Target, an SGNH hydrolase-type esterase domain-containing protein from Polyangiaceae: MSRPASWLLASTLITSACSANRTETGPSPDVLEPPPVASVASTPASTPTAAAAPTENASASPTTRASAALEGIGAPGNDARDAGLPAPDGGTDAGDAGIATSGKVYVVAAIGDSLTDARSHGGGFLDELKRRCPESRFDNQGKGGNMVNQMRRRFARDVLGEEGGPERPAYTHLIVFGGVNDLYSDKTAFRSVPKISADLAAMYAAGRARGMRIVALTVAPWGGFSSYFTDARGQTTRQLNDWIRGRKAAGEVDHVIDAYALLSCGVPHRLCPDYTKPFMDGLHFGPRGHEVLGKALYEAVFSDCR

Starting design, a 78-residue minibinder: DAASDLYKALRARFYELMYQLEKELVAMAAGDFDPDAARELFEDYRQRFLDSLAGTGVDMSDELQNMQDQFDEFMAHN

Folding the sequences together gives this model.
Amino acid sequence: MSRPASWLLASTLITSACSANRTETGPSPDVLEPPPVASVASTPASTPTAAAAPTENASASPTTRASAALEGIGAPGNDARDAGLPAPDGGTDAGDAGIATSGKVYVVAAIGDSLTDARSHGGGFLDELKRRCPESRFDNQGKGGNMVNQMRRRFARDVLGEEGGPERPAYTHLIVFGGVNDLYSDKTAFRSVPKISADLAAMYAAGRARGMRIVALTVAPWGGFSSYFTDARGQTTRQLNDWIRGRKAAGEVDHVIDAYALLSCGVPHRLCPDYTKPFMDGLHFGPRGHEVLGKALYEAVFSDCR
Amino acid sequence: DAASDLYKALRARFYELMYQLEKELVAMAAGDFDPDAARELFEDYRQRFLDSLAGTGVDMSDELQNMQDQFDEFMAHN
Repeated sequence: MSRPASWLLASTLITSACSANRTETGPSPDVLEPPPVASVASTPASTPTAAAAPTENASASPTTRASAALEGIGAPGNDARDAGLPAPDGGTDAGDAGIATSGKVYVVAAIGDSLTDARSHGGGFLDELKRRCPESRFDNQGKGGNMVNQMRRRFARDVLGEEGGPERPAYTHLIVFGGVNDLYSDKTAFRSVPKISADLAAMYAAGRARGMRIVALTVAPWGGFSSYFTDARGQTTRQLNDWIRGRKAAGEVDHVIDAYALLSCGVPHRLCPDYTKPFMDGLHFGPRGHEVLGKALYEAVFSDCR
Repeated sequence: DAASDLYKALRARFYELMYQLEKELVAMAAGDFDPDAARELFEDYRQRFLDSLAGTGVDMSDELQNMQDQFDEFMAHN
């Protein structure tokens, strides 16, 4: 009688894997990378100037400034990149009106993990965006189980259409939503906040280099995934989310959507109960949560769409 | 739907196997680490997951790559 056979009978045994002590050893490309380089994003707060400057690559900033009008959201400011009038009269929510032909057509790639992957539990927030923006395009590049370094590794192929990838449109925006699988892989794959941050920053920069505006999402609450969640992992989740929240002010992304705050109800680290159905694993939020997230994305970034 | 439930069950199986693999690898690394034993252990867990996938038609190649990447990092560290 082998344990594997009993597992095949399937079930809700997801969490039994989380009772063990974390591994302290991890196979990681980080071992092959110089730690300071791999943690460059982790040290932006502690490397006040030189190292961060290359990522801010003035080149990207000036170019972005010049072409911001392409994707200007009514941020204040008096330059073309955010003039409130950019919604060439489109101002109103095209999703509800369904007739905002004067709004903008957005072409969006979303890279992520199982929370994005339409084959599994994810992607409903893109369906909500599509419902509100029926003439816009939202391409789903979620892959279940992906850590952020795995997302980064496939970014050129899957999002940019390079390296034998499929042909891709010229995306106007990139949504980046990942990190939870890294946060619980700290013992086996040595995914530390600095390494996760560096991989996120690399994708933000790569997307901007191709003219995309970057929409960064914080890690959603996952404390209900109790076999894997620990107080220490709650702390690193908070550290990573604080870093993500700072990326707009740091000039590295164009929008931050705080999925963590949106999907919680004041219980630290946990999804709101209404968002846990139907999956009930404390990690994968359901259709209500996807609707809330999609609405927040619409309101913050795409409210003048078609 | 039955296909969605199957995918959920296979993801739960993935998490369970990864958790148990982590526990055993950490225990190995805490002692006199034997790389050949670690490879055998990894291949055993990988095969258990492959056996769970057999005949389902579900594509979990991304999860298999995650298993491999974590093991490669673990071996490089040790």

The site combines aromatic target residues (His121, Phe190, Phe225, Tyr228, Phe279, His284) with basic ones (Arg119, Lys143, Arg153) and a polar stretch around Thr188. The binder meets it with helices 1 and 3. All structures and binding outcomes here are computed, not measured.

Problem: Does p.Glu73Lys improve predicted binding over the starting design?

Solution: No, it is much worse. Glu73 in binder helix 3 rests against target Ala189, whereas the lysine variant has no reliable pose. Charge reversal may be responsible, though that contact does not explain it.

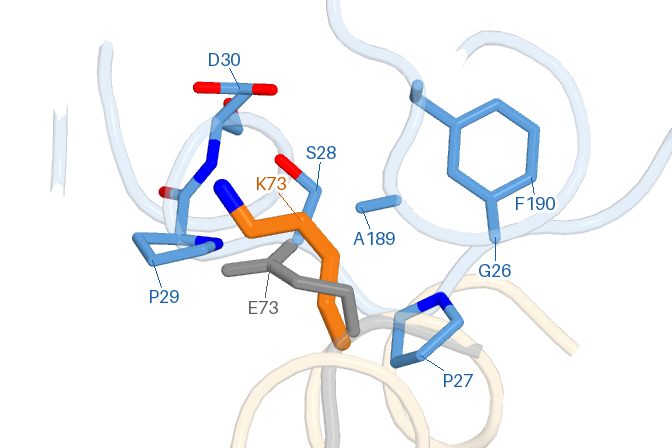
p.Glu73Lys on the earlier pose near target Ala189 and Phe190, with the old side chain gray, the new orange and the target blue. The close-ups each come from a single predicted structure, whose polar contacts are dashed; the text follows the consensus of the predictions, so the two can differ.

Problem: Is the p.Tyr15Ala variant predicted to outperform the current lead?

Solution: No, they perform alike. Tyr15 in binder helix 1 lies against target Phe225, Tyr228 and His284. Alanine meets target Pro29 instead, in a different pose, so the tie need not mean the aromatic patch is dispensable.

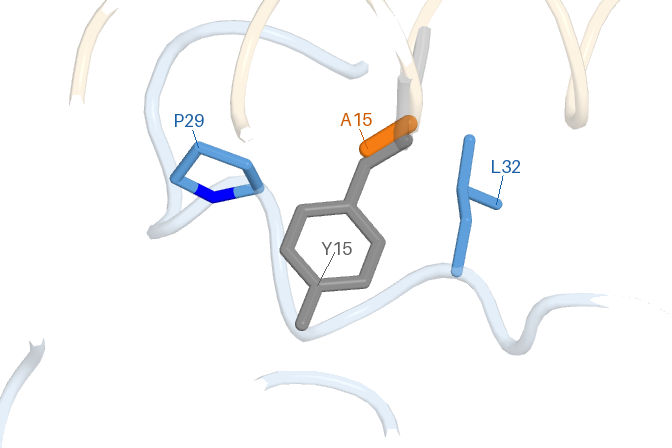
p.Tyr15Ala with target Pro29 and Leu32.

Problem: Does p.Asn66Asp tighten or loosen the modelled complex?

Solution: Neither, to any real degree. Asn66 in binder helix 3 hydrogen-bonds to target Gln150 and the Gly145 backbone. In a new pose, aspartate trades these bonds for a salt bridge to target Arg153, apparently an even exchange.

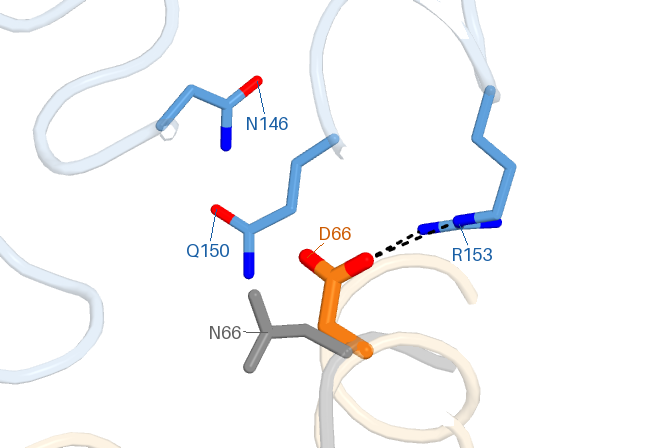
p.Asn66Asp with target Asn146, Gln150 and Arg153.

Problem: Would p.Met18Tyr change predicted binding?

Solution: Yes, it becomes far weaker. Met18 in binder helix 1 only grazes target Tyr228, and with tyrosine the model cannot place the binder confidently. A rigid ring may not fit where flexible methionine does.

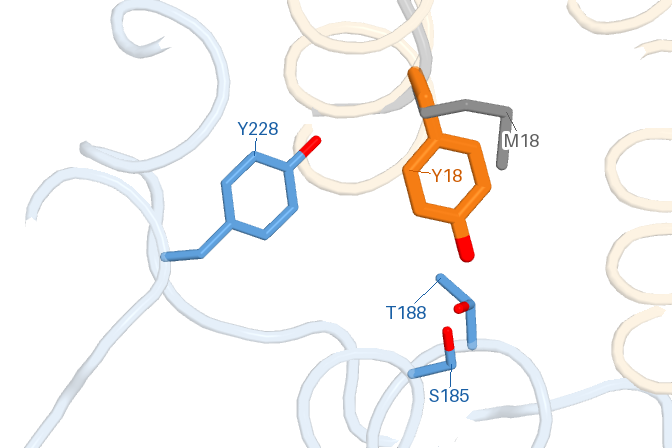
p.Met18Tyr on the earlier pose, with target Ser185, Thr188 and Tyr228.

Problem: If we introduce p.Lys8Met, should we expect improvement?

Solution: Yes, a large one. Lys8 in binder helix 1 lies against target His121 and Phe279; methionine keeps the Phe279 contact in a different pose. An uncharged chain probably suits this aromatic surface because it avoids burying a charge. This variant becomes the current lead.

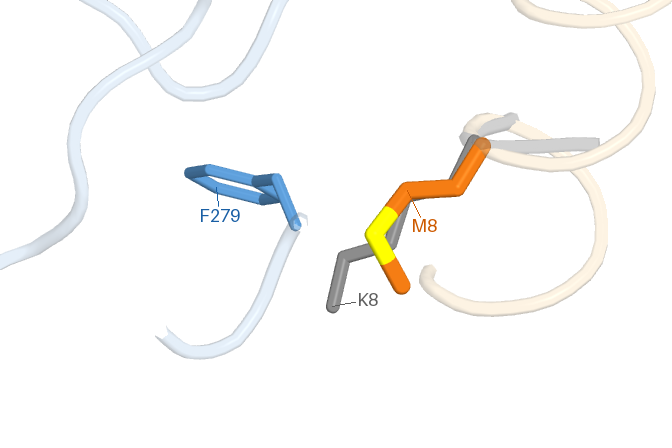
p.Lys8Met with target Phe279.

Problem: What should we anticipate from p.Arg11Lys with p.His77Lys?

Solution: A steep decline in predicted binding. Binder Arg11 hydrogen-bonds to the target's Ser120 backbone and leans on His284, both of which lysine merely brushes. Binder position 77 keeps its contact with target Phe190 but now puts a positive charge near target Lys195. Either change could hurt.

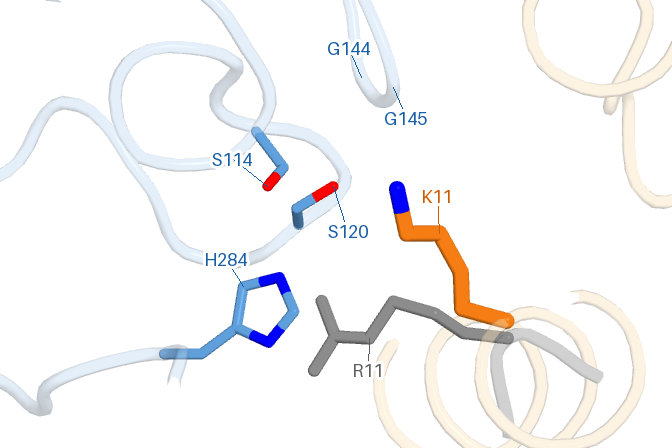
p.Arg11Lys with target Ser114, Ser120, Gly144, Gly145 and His284.

Problem: Do p.Tyr15Leu and p.Gln65Glu together improve predicted binding?

Solution: Yes, it goes up. Binder Leu15 keeps target Phe225 and the backbone hydrogen bond to Tyr228, and exchanges His284 for Tyr184. In binder helix 3, Gln65 hardly reaches target Gln150, while glutamate forms a salt bridge with Arg153. Both changes make chemical sense, but the pose shifts and neither can be credited alone. Both enter the current lead.

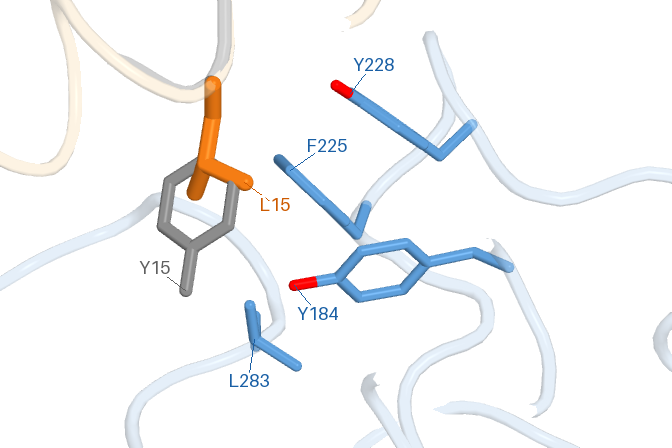
p.Tyr15Leu with target Tyr184, Phe225, Tyr228 and Leu283.

Problem: Is a variant with p.Asp59Pro and p.Gln68Ile predicted to outperform the current lead?

Solution: No, it falls far behind, with no dependable pose. Binder Asp59, in a loop, makes a backbone hydrogen bond to target Arg119, which proline's constrained backbone might disrupt. Binder Gln68 has no consistent target contact, but isolating the cause would take separate trials.

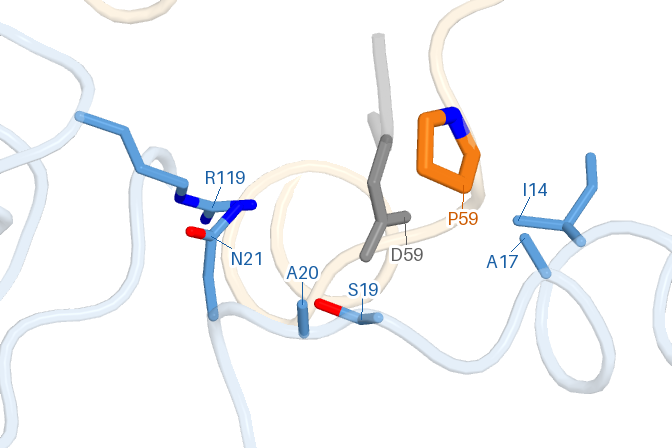
p.Asp59Pro on the earlier pose, with target Arg119 and residues near the target's N-terminus.

Problem: Do p.Tyr19Trp and p.Glu43Gly tighten or loosen the modelled complex?

Solution: It is essentially unchanged. Binder Trp19 keeps tyrosine's contacts with target Ser227 and Tyr228 and adds a hydrogen bond to the Ser227 backbone. Position 43, in binder helix 2, has no lasting contact either way. Losses elsewhere, including the salt bridge from binder Asp62 to target Lys143, may cancel the gain.

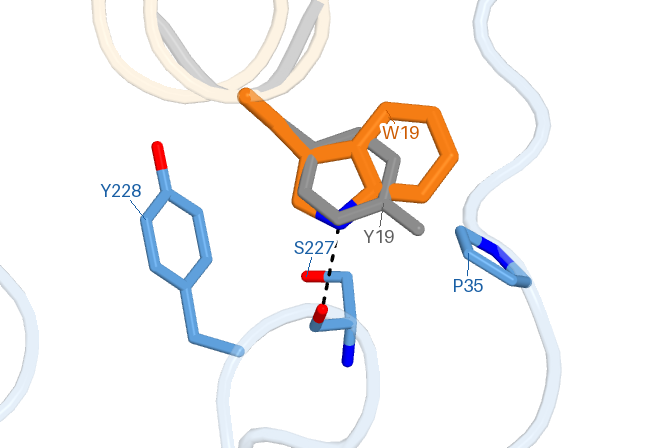
p.Tyr19Trp with target Pro35, Ser227 and Tyr228.

Problem: Would p.Asp1Glu with p.Tyr7Asp change predicted binding?

Solution: Yes, it becomes much weaker. Binder residue 1 skims target His121 in both forms. Binder Tyr7 rests on target Arg119 and Ser120, whereas aspartate hydrogen-bonds to His121 in a different pose. Losing the ring's broad surface is the likelier cause, though it is not tested alone.

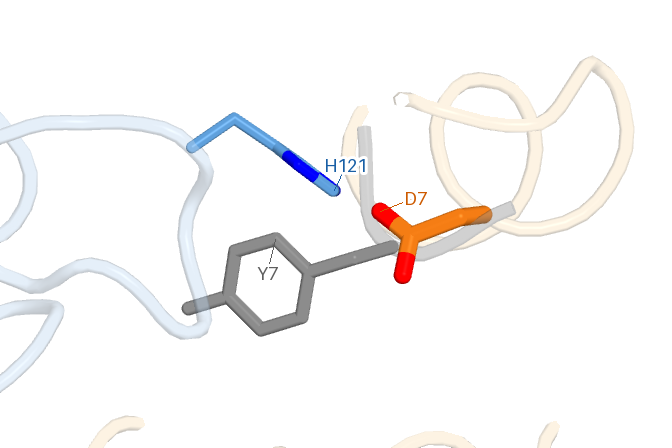
p.Tyr7Asp with target His121.

Problem: If we introduce p.Glu63Tyr, should we expect improvement?

Solution: Yes, improvement is expected. Glu63 in binder helix 3 scarcely touches target Gly144 and Gly145, while tyrosine settles against both as the pose shifts. Glycines leave their backbone exposed, plausibly offering a flat seat for a ring. The substitution joins the current lead.

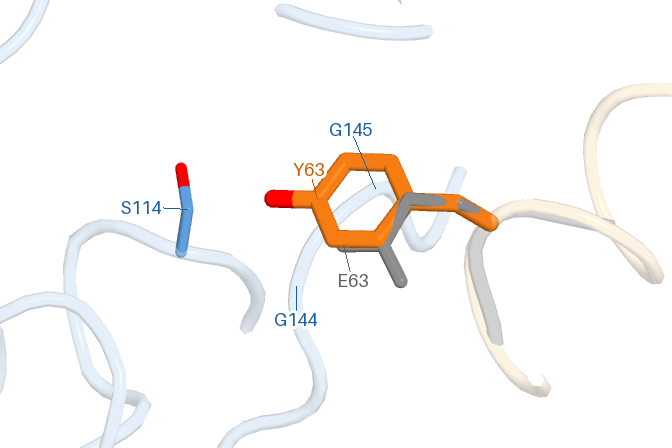
p.Glu63Tyr with target Ser114, Gly144 and Gly145.

Problem: What should we anticipate from p.Ala9Lys?

Solution: Essentially no change in predicted binding. Neither residue at this position in binder helix 1 keeps a contact with the target, so the added charge probably sits in solvent.

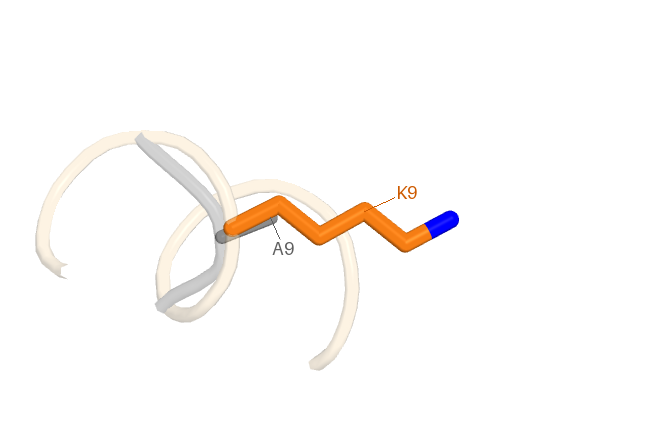
p.Ala9Lys, with no target residue close enough to draw.

Problem: Do p.Glu22Met and p.Phe74His together improve predicted binding?

Solution: No, it drops sharply. Binder Met22 still touches target Thr188 but cannot form glutamate's salt bridge with Arg233. Binder His74 gives up phenylalanine's close fit against target Thr188 and Phe190, and the backbone hydrogen bond with Thr188. Binder Glu65 also loses target Arg153, so several losses may contribute.

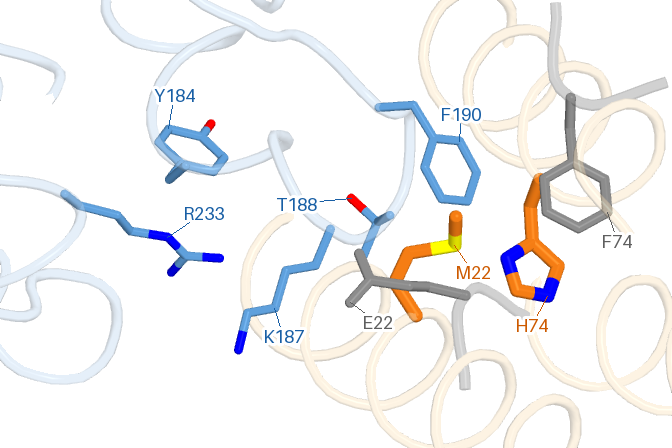
p.Glu22Met and p.Phe74His with target Tyr184, Lys187, Thr188, Phe190 and Arg233.

Problem: Is the p.Phe74Tyr variant predicted to outperform the current lead?

Solution: No, they are about level. Binder Tyr74 loses the packing against target Thr188 and Phe190 but retains the backbone hydrogen bond with Thr188. That bond may matter more than the ring's exact fit.

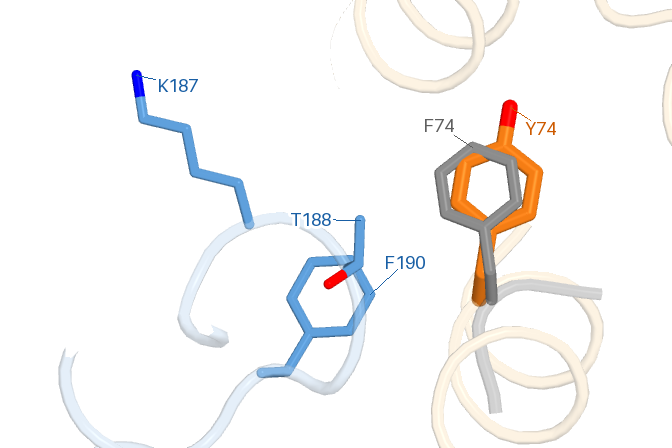
p.Phe74Tyr with target Lys187, Thr188 and Phe190.

Problem: Does p.Glu16Gln tighten or loosen the modelled complex?

Solution: Neither, appreciably. Glu16 in binder helix 1 has no regular partner on the target, and glutamine only brushes target Leu32. The charge here appears to matter little.

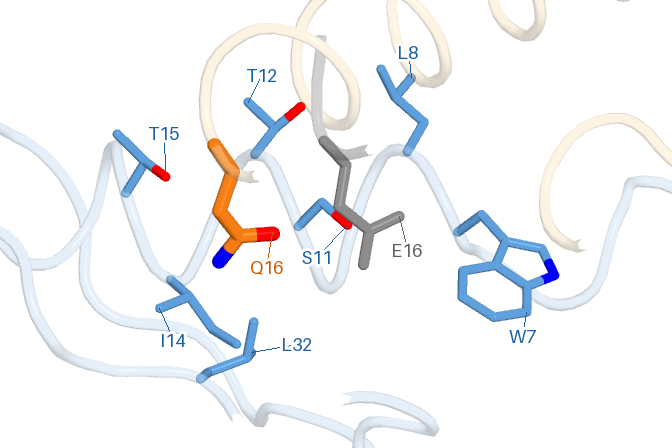
p.Glu16Gln with target Leu32 and residues near the target's N-terminus.

Problem: Would p.Arg11Glu with p.His77Asn change predicted binding?

Solution: No, hardly at all. Binder Arg11 hydrogen-bonds to target His284, while glutamate bonds to Ser120 and His121 instead. Binder Asn77 keeps the contact with target Phe190. Unlike the earlier lysine pair, this pair retains hydrogen bonding at position 11 and puts no positive charge near target Lys195; either could explain the difference.

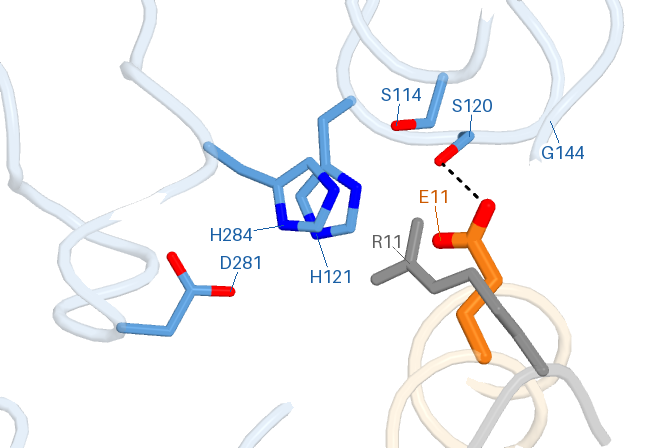
p.Arg11Glu with target Ser114, Ser120, His121, Gly144, Asp281 and His284.

The best design carries p.Lys8Met, p.Tyr15Leu, p.Glu63Tyr and p.Gln65Glu. It has a confidently modelled interface and is predicted to bind far better than the start.

Final sequence: DAASDLYMALRARFLELMYQLEKELVAMAAGDFDPDAARELFEDYRQRFLDSLAGTGVDMSDYLENMQDQFDEFMAHN

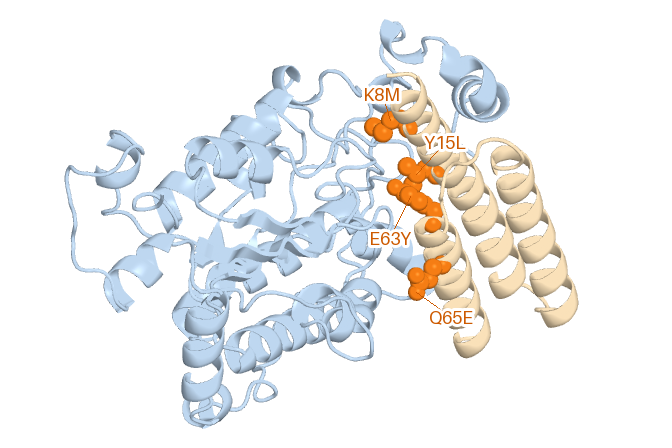
The final complex, with the target pale blue, the binder pale orange and side chains that differ from the start as orange spheres.

Along binder helix 1, the predictions favor nonpolar surface: a ring at position 7 against target Arg119 and Ser120, methionine at 8 against Phe279, leucine at 15 against Phe225, and an aromatic at 19 against Tyr228. Binder position 11 appears to need a hydrogen-bonding side chain more than a particular charge.

Along binder helix 3, they favor tyrosine at 63 over target Gly144 and Gly145, and phenylalanine or tyrosine at 74, whose backbone bonds to target Thr188. Binder Asn66 and Gln70 add hydrogen bonds. The best model also matches binder acids to target bases: Glu22 to Arg233, Asp62 to Arg119 and Lys143, and Glu65 and Asp69 to Arg153.

The predictions argue against lysine at binder positions 8 and 73 and tyrosine at 18. Less certainly, since they are tried only in pairs, they disfavor aspartate at 7, lysine at 11 or 77, methionine at 22, proline at 59, isoleucine at 68 and histidine at 74.